Target, a SUKH-3 immunity protein from Bacillales: MDKFSKETVRILTESGWYSGRRSDITRTSDFLQSKGYQLFPCVADVISEFGGIKYSFTRPNGDKDSFYINPEEAYGDYYEKEDFEEIEMRVNESLIAIGQARDDNMMMFMSESGKIFGEMGYYLVKFGDDIYEALDTLCLVLPGEEIE

Starting binder, a nanobody: QVQLVESGGGLVQAGGSLRLSCAVSGRTRLIQSMGWFRQAPGKEREFVATIRWSDGSTLYADSVKGRFTISRDTAKNMVFLQMNSLKIEDTALYYCAVDTLKGKLLLTDEKFVRYWGQGTQVTVSS

Predicted starting complex, target first:
């Protein structure tokens, strides 16, 4: 109930989310295992509730923006687990990519403890300490906490 | 995962030319765009030029348009900066930069650079 702002609830509902949403995670779980991951429980929960959610919009200044939750799409046949080891060292946690943000220019990760990070080159930002805070940050177009 | 080595810097008279090169090794399949940035003494690092790896699209800082040309050799994993009509103001440490995220933006902001080279000094004398 109080996990999201009213605006975030509206956005997520428009994008296909509903309270109590659960989806089959088998395909995504198998995909991540094929990339060398052991799935974090928090990532499994996020995929189950939010997998396939995608939202695109235009900011008041005309910039395009978006986010989606779909690990298969985020990795594609392009990224491998090893590509993100440097970021893992910076946040001192194992990470799994769960989607993309910022019109597909930012990779979005969830850590083993449930934190959500965005990475664009060297630029690294924390969107929240869990997926609910992070989705609120993304939907309200708030700045995250920049990580050195 | 990606290593960048610049070369071609040096001392040159104003009005002269230099050609910088940057060789890329390691996980070169990750290259999405490459560029050049420079840092003059006492100044912040600034964007110079960028090129998209897939289609060769380019963008230049206003201060170098018409004088500098960025190019790439995708077969050799190299990027080049041809610098003509050099000015004293072009004196700086020049860095090669790479972006590895498959995205829509060209690399123009140093904040988004994934990997940097060590830099090569360009000094323009009067």

The site spans acidic helical residues (Asp83, Glu86), a loop bearing Tyr78 and Tyr79, and the strands and loops around Asp103, Asn105, Met120 and Tyr123. The nanobody meets it through CDR1 and CDR3. Numbering is sequential along each chain, and every substitution is in the binder. All structures and outcomes here are computed predictions, not measurements.

Q: In CDR1, Gln32 hydrogen-bonds to target Tyr78. In CDR3, Leu105 lies against target Asn105 and Met120. What's the binding verdict on Q32R+L105G?

A: Unfavorable: predicted binding is weaker than the starting design's. No reliable pose emerges, so the cause is uncertain, though glycine leaves no side chain to cover the methionine.

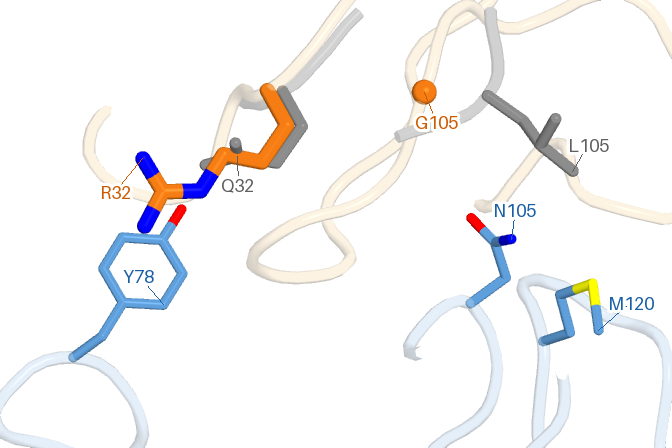
Q32R+L105G near target Tyr78, Asn105 and Met120, with old side chains gray, new ones orange and target residues blue. Throughout, dashed lines are the polar contacts of just the one model drawn; the text follows the consensus of the predictions, so the two can differ.

Q: In CDR3, Gly103 grazes target Asp104 and Asn105, while Lys111 rests on target Tyr123. Does G103N+K111R retain, exceed or fall short of the starting design's binding?

A: It exceeds it in the prediction, and both substitutions carry forward. Binder Asn103 packs against target Asn105, Arg111 forms a backbone-to-backbone hydrogen bond with target Tyr123, and Lys104 gains a bond to the backbone of target Asp103. These gains may outweigh contacts lost by binder Leu101 and Leu105.

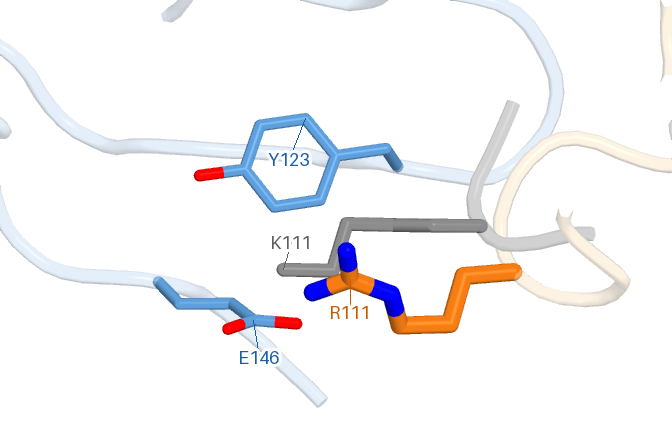
K111R beside target Tyr123 and Glu146.

Q: Lys104 in CDR3 makes a salt bridge with target Asp103 and hydrogen-bonds to both that residue and Asn105. Does K104S weaken the interaction?

A: Yes, the predicted interaction is far weaker, with no dependable pose. Short, neutral serine cannot replace the salt bridge, which probably anchors the loop.

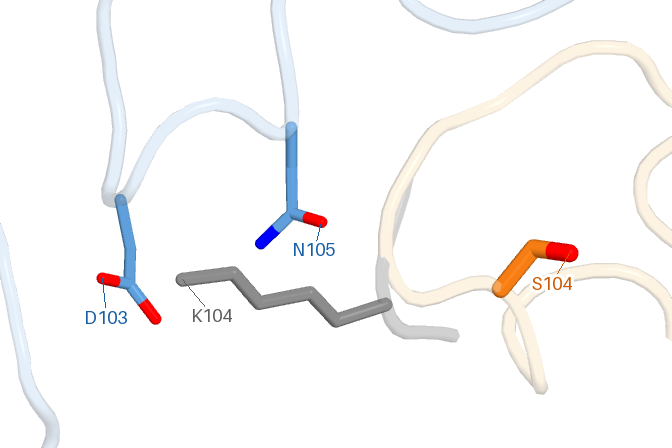
K104S laid onto the earlier pose, near target Asp103 and Asn105.

Q: Binder Leu105 contacts target Asn105, and Arg111 pairs its backbone with target Tyr123. Any binding penalty from L105Y+R111S?

A: Yes, a large predicted penalty. Tyr105 adds a hydrogen bond to target Asp103, but Ser111 loses the backbone pairing, and binder Leu101 and Asn103 give up packing. The new bond apparently cannot make up for the rearrangement.

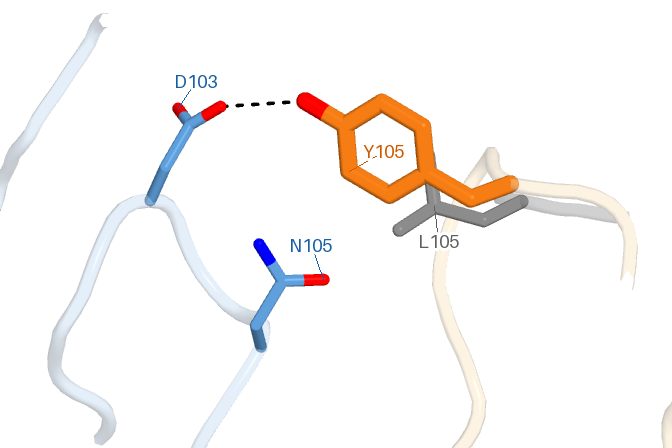
L105Y near target Asp103 and Asn105, with the old binder laid onto the new pose.

Q: Arg29 in CDR1 hydrogen-bonds to target Tyr78 and forms a salt bridge with Asp83. Binder Asn103 rests on target Asn105. Does R29K+N103G improve binding?

A: No, a regression is predicted. Lys29 stays on target Tyr78 and reaches the Asp77 backbone, but loses the salt bridge. Gly103 trades packing for backbone bonds. Arginine's broad charged tip may suit target Asp83 better, although either substitution could be responsible.

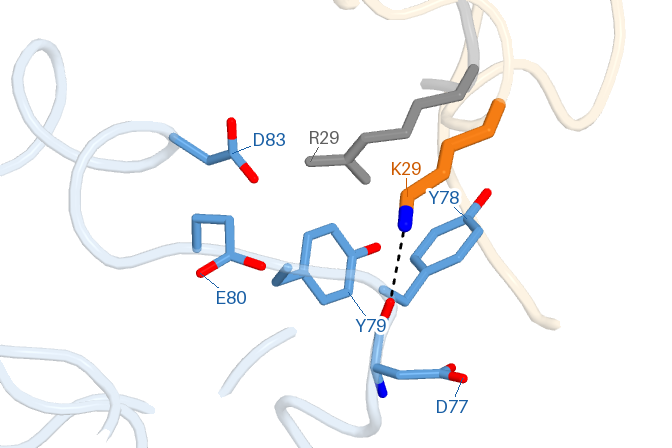
R29K near target Asp77, Tyr78 and Asp83.

Q: Leu30 in CDR1 nestles against target Tyr78 and Asp83, its backbone bonding to Tyr78, while Lys104 holds target Asp103. Relative to the best design so far, would L30P+K104S raise or lower binding?

A: Lower it sharply, by prediction, leaving no trustworthy pose. K104S does this alone, so the effect of proline, which constrains the backbone, cannot be separated.

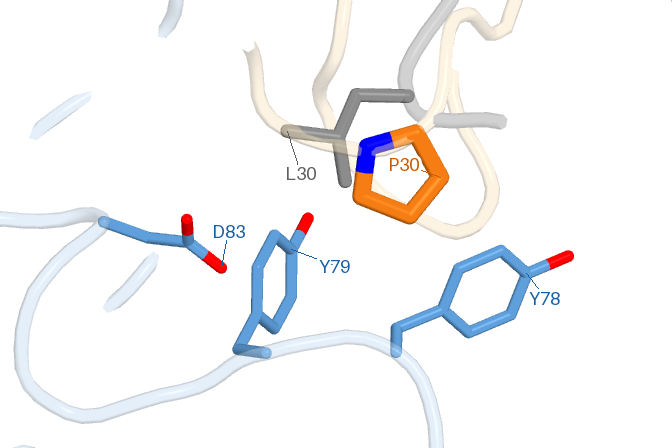
L30P near target Tyr78, Tyr79 and Asp83.

Q: In CDR3, Lys104 and Arg114 form salt bridges with target Asp103 and Glu86, respectively. What's the verdict on K104R+R114S?

A: Unfavorable: weaker computed binding. Arg104 keeps lysine's contacts and adds a salt bridge to target Asp104, while Ser114 only brushes target Gly121 and Tyr122. Serine may be too small to contribute here, or the bulkier Arg104 may carry a hidden cost.

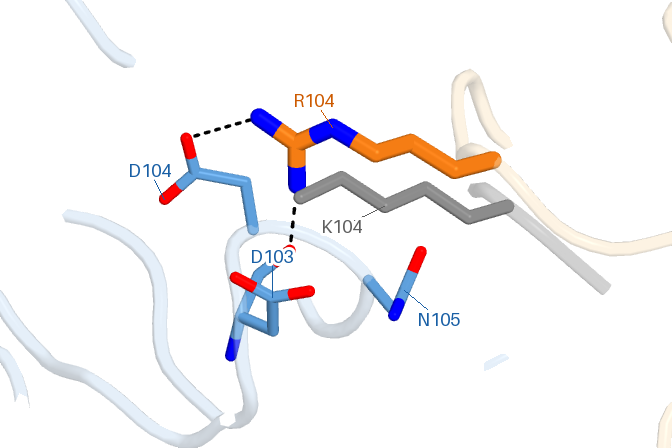
K104R near target Asp103, Asp104 and Asn105.

Q: Binder Arg111 bonds to target Tyr123 through its backbone. Does R111G retain, exceed or fall short of the best design so far?

A: Its predicted binding falls short. The backbone bond disappears, and binder Tyr115 leaves target Glu86. Glycine has the atoms needed for that bond, but its flexibility may loosen this stretch of CDR3.

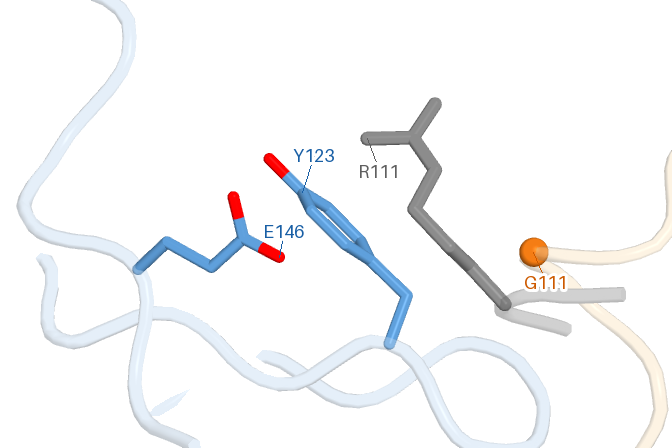
R111G beside target Tyr123 and Glu146.

Q: Binder Leu30 sits against target Tyr78 and Asp83. Does L30F weaken the interaction?

A: Yes, greatly, in the model, and no convincing pose remains. Both side chains are hydrophobic, so the rigid, larger ring is probably the wrong shape for this spot.

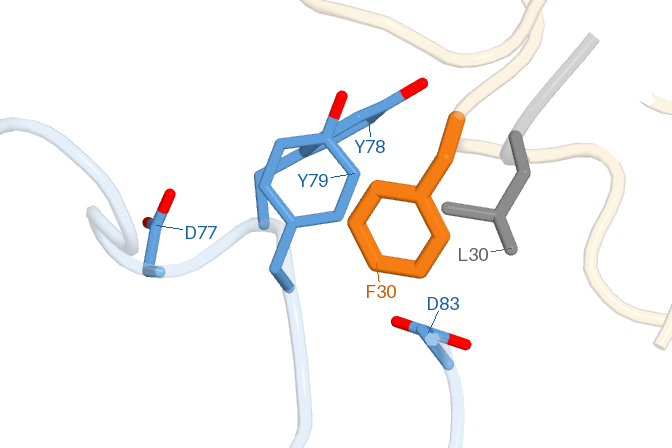
L30F near target Tyr78, Tyr79 and Asp83.

Q: Ile31 in CDR1 hardly reaches target Tyr78, and Tyr115 in CDR3 leans on target Glu86. Any penalty from I31L+Y115F?

A: Yes, a predicted penalty. Leu31 stays peripheral, and Phe115 makes no lasting contact. Tyrosine's hydroxyl may make the ring a better neighbor for a glutamate, though this pair does not isolate it.

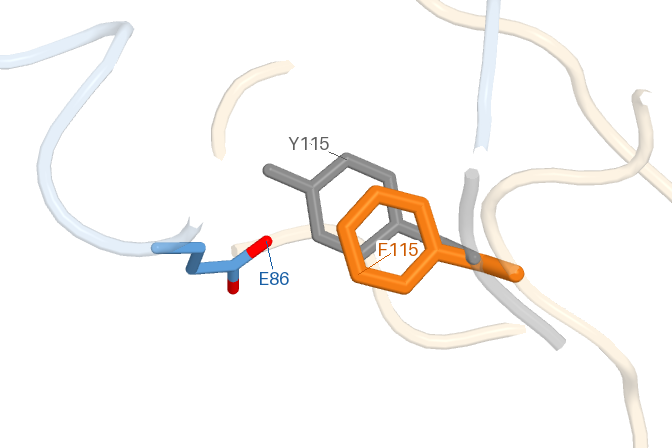
Y115F beside target Glu86.

Q: Binder Asn103 touches target Asn105, and Arg111 pairs with the backbone of target Tyr123. Is N103H+R111F an improvement?

A: No, the model shows a regression. His103 makes only glancing contact. Phe111 lies against target Tyr123 without the backbone bond, and binder Phe112 loses its packing there. The new ring may simply take over its neighbor's contact.

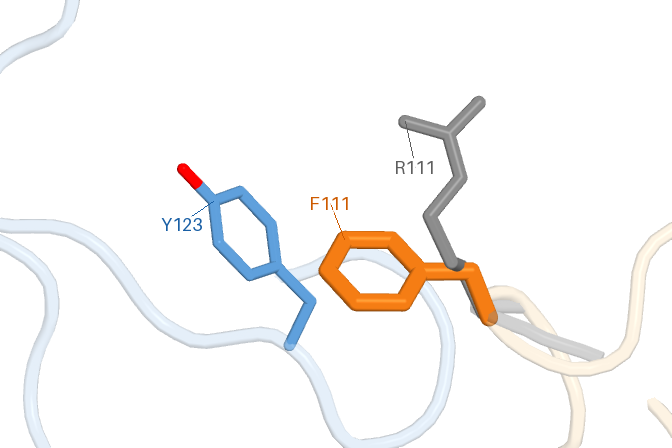
R111F beside target Tyr123, with the old binder laid onto the new pose.

Q: Binder Arg111 and Tyr115 contact target Tyr123 and Glu86, respectively. Would R111S+Y115G be expected to raise or lower binding?

A: Lower it, most likely. Ser111 keeps the backbone bond this time, so that bond does not require arginine. Gly115 has no stable contact, and binder Leu30 loses its bond to target Tyr78. Removing the tyrosine ring is a plausible contributor.

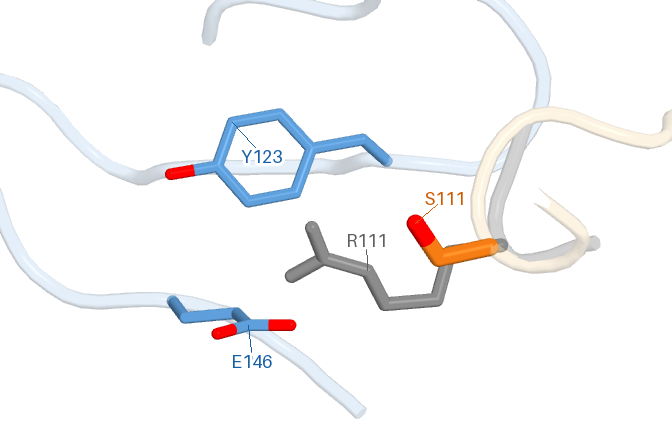
R111S beside target Tyr123 and Glu146.

Q: Binder Leu30 packs against target Tyr78 and Asp83, and binder Asn103 against target Asn105. What's the verdict on L30F+N103H?

A: Unfavorable: much weaker predicted binding, without a credible pose. L30F alone is enough for that, and histidine offers no evident rescue.

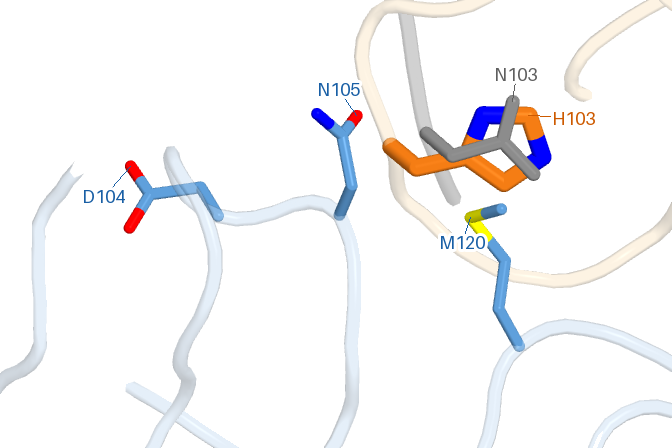
N103H near target Asp104, Asn105 and Met120.

Q: Threonine is smaller and more polar than the binder leucine lying on target Tyr78 and Asp83. Does L30T retain, exceed or fall short of the best design so far?

A: It falls far short in the prediction, and its placement is uncertain. With both a larger and a smaller residue faring poorly, this position seems to need leucine's particular shape.

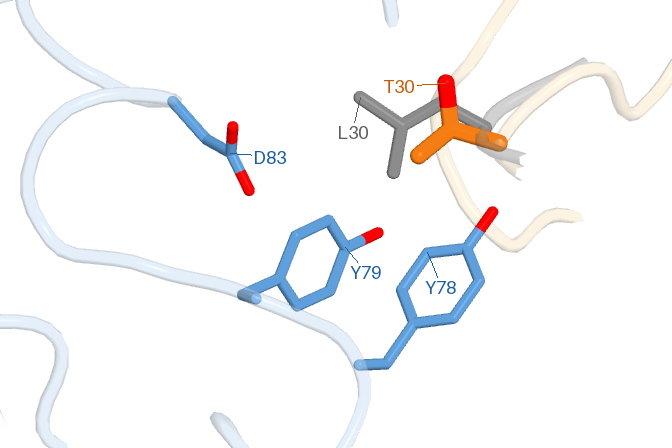
L30T laid onto the earlier pose, near target Tyr78, Tyr79 and Asp83.

Q: In CDR3, Leu101 touches target Tyr79, Glu119 and Met120. Phe112 covers target Met120 and Tyr123 and pairs its backbone with Tyr122. Does L101V+F112L weaken the interaction?

A: No, the predicted interaction tightens, and this becomes the best design so far. Val101 settles against target Glu119 and Gly121, Leu112 keeps the Met120 contact and backbone pairing, and binder Arg114 gains packing on target Tyr122. Smaller hydrophobic residues may let the loop seat better, though neither earns the credit alone.

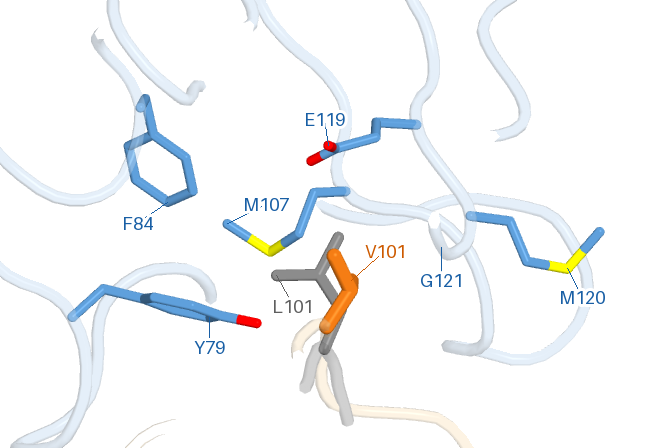
L101V near target Tyr79, Glu119, Met120 and Gly121.

Q: Binder Leu30 rests on target Tyr78 and Asp83, while Leu112 contacts target Met120 and Tyr122. Any penalty from L30V+L112Y?

A: Yes, a heavy predicted penalty, with no reliable pose. Valine fits the pattern of poorly tolerated Leu30 replacements, but the bulk of Tyr112 could also matter.

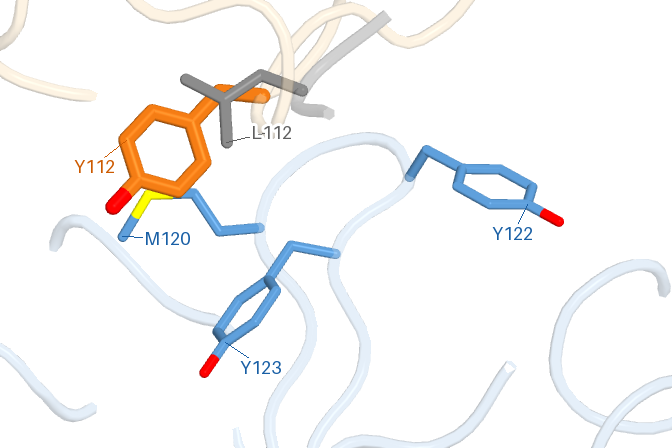
L112Y near target Met120, Tyr122 and Tyr123.

Q: Ile31 in CDR1 and Asp99 in CDR3 only skim target Tyr78 and Gly121, respectively. Does I31A+D99Y improve binding?

A: No, a large regression is predicted, and the pose is unresolved. Such faint contacts do not explain it. One or both residues may support the binder's own loops.

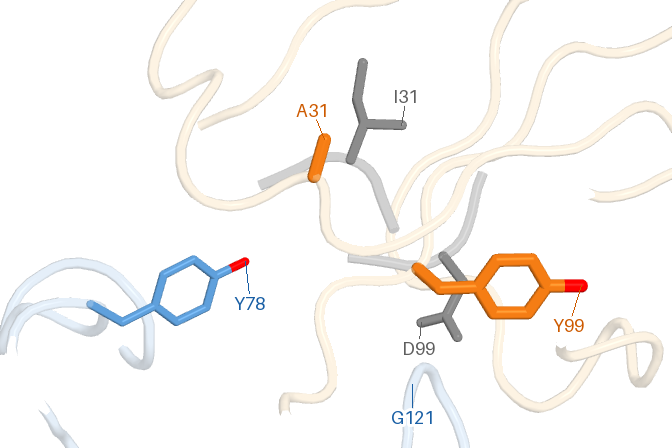
I31A+D99Y near target Tyr78 and Gly121.

Q: Binder Arg114 forms salt bridges with target Glu86 and Glu119 and packs against Tyr122. Would R114M be expected to raise or lower binding?

A: Raise it, most likely, so it is kept. Met114 gives up both salt bridges but stays on target Tyr122. Binder Val101 gains contact with target Met107, and Lys102 bonds to the backbones of target Glu73 and Ala74. Methionine may preserve the useful packing without the cost of stripping water from a charge.

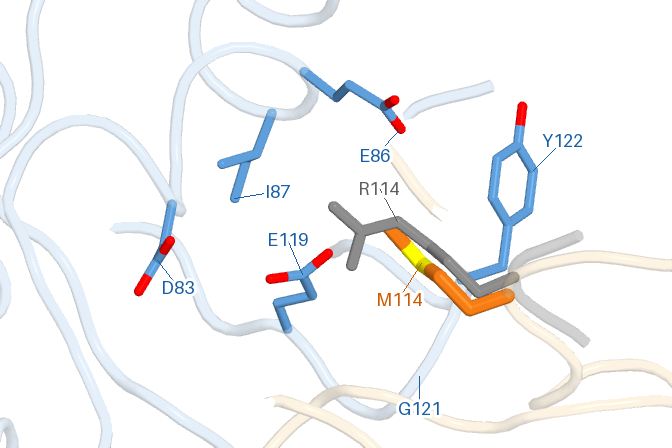
R114M near target Glu86, Glu119 and Tyr122.

The best design overall carries L101V+G103N+K111R+F112L+R114M: QVQLVESGGGLVQAGGSLRLSCAVSGRTRLIQSMGWFRQAPGKEREFVATIRWSDGSTLYADSVKGRFTISRDTAKNMVFLQMNSLKIEDTALYYCAVDTVKNKLLLTDERLVMYWGQGTQVTVSS

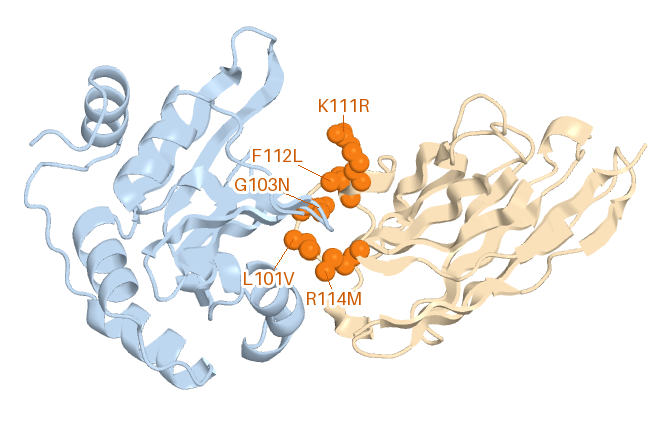
The final complex, with the target pale blue, the binder pale orange and the substituted side chains as orange spheres.

Its predicted binding is far better than the start's, although the modelled interface is only moderately certain.

The predictions favor positive charge at particular spots: binder Lys104 against target Asp103, and Arg27 and Arg29, on less direct evidence, against target Asp83. They favor leucine at binder position 30, beside the target's tyrosine loop. Across the target surface from Glu119 to Tyr122, they favor moderately sized hydrophobic side chains (binder Val101, Leu105, Leu112 and Met114), with backbone pairing to target Tyr122. Binder Asn103 on target Asn105, Tyr115 on target Glu86, and Arg111 also look worth keeping.

In the binder, the predictions argue against replacing Leu30, putting serine at 104 or glycine at 111, and assuming that residues with little target contact are free to change. Even on this acidic surface, they do not reward every salt bridge: at binder position 114, neutral packing is preferred.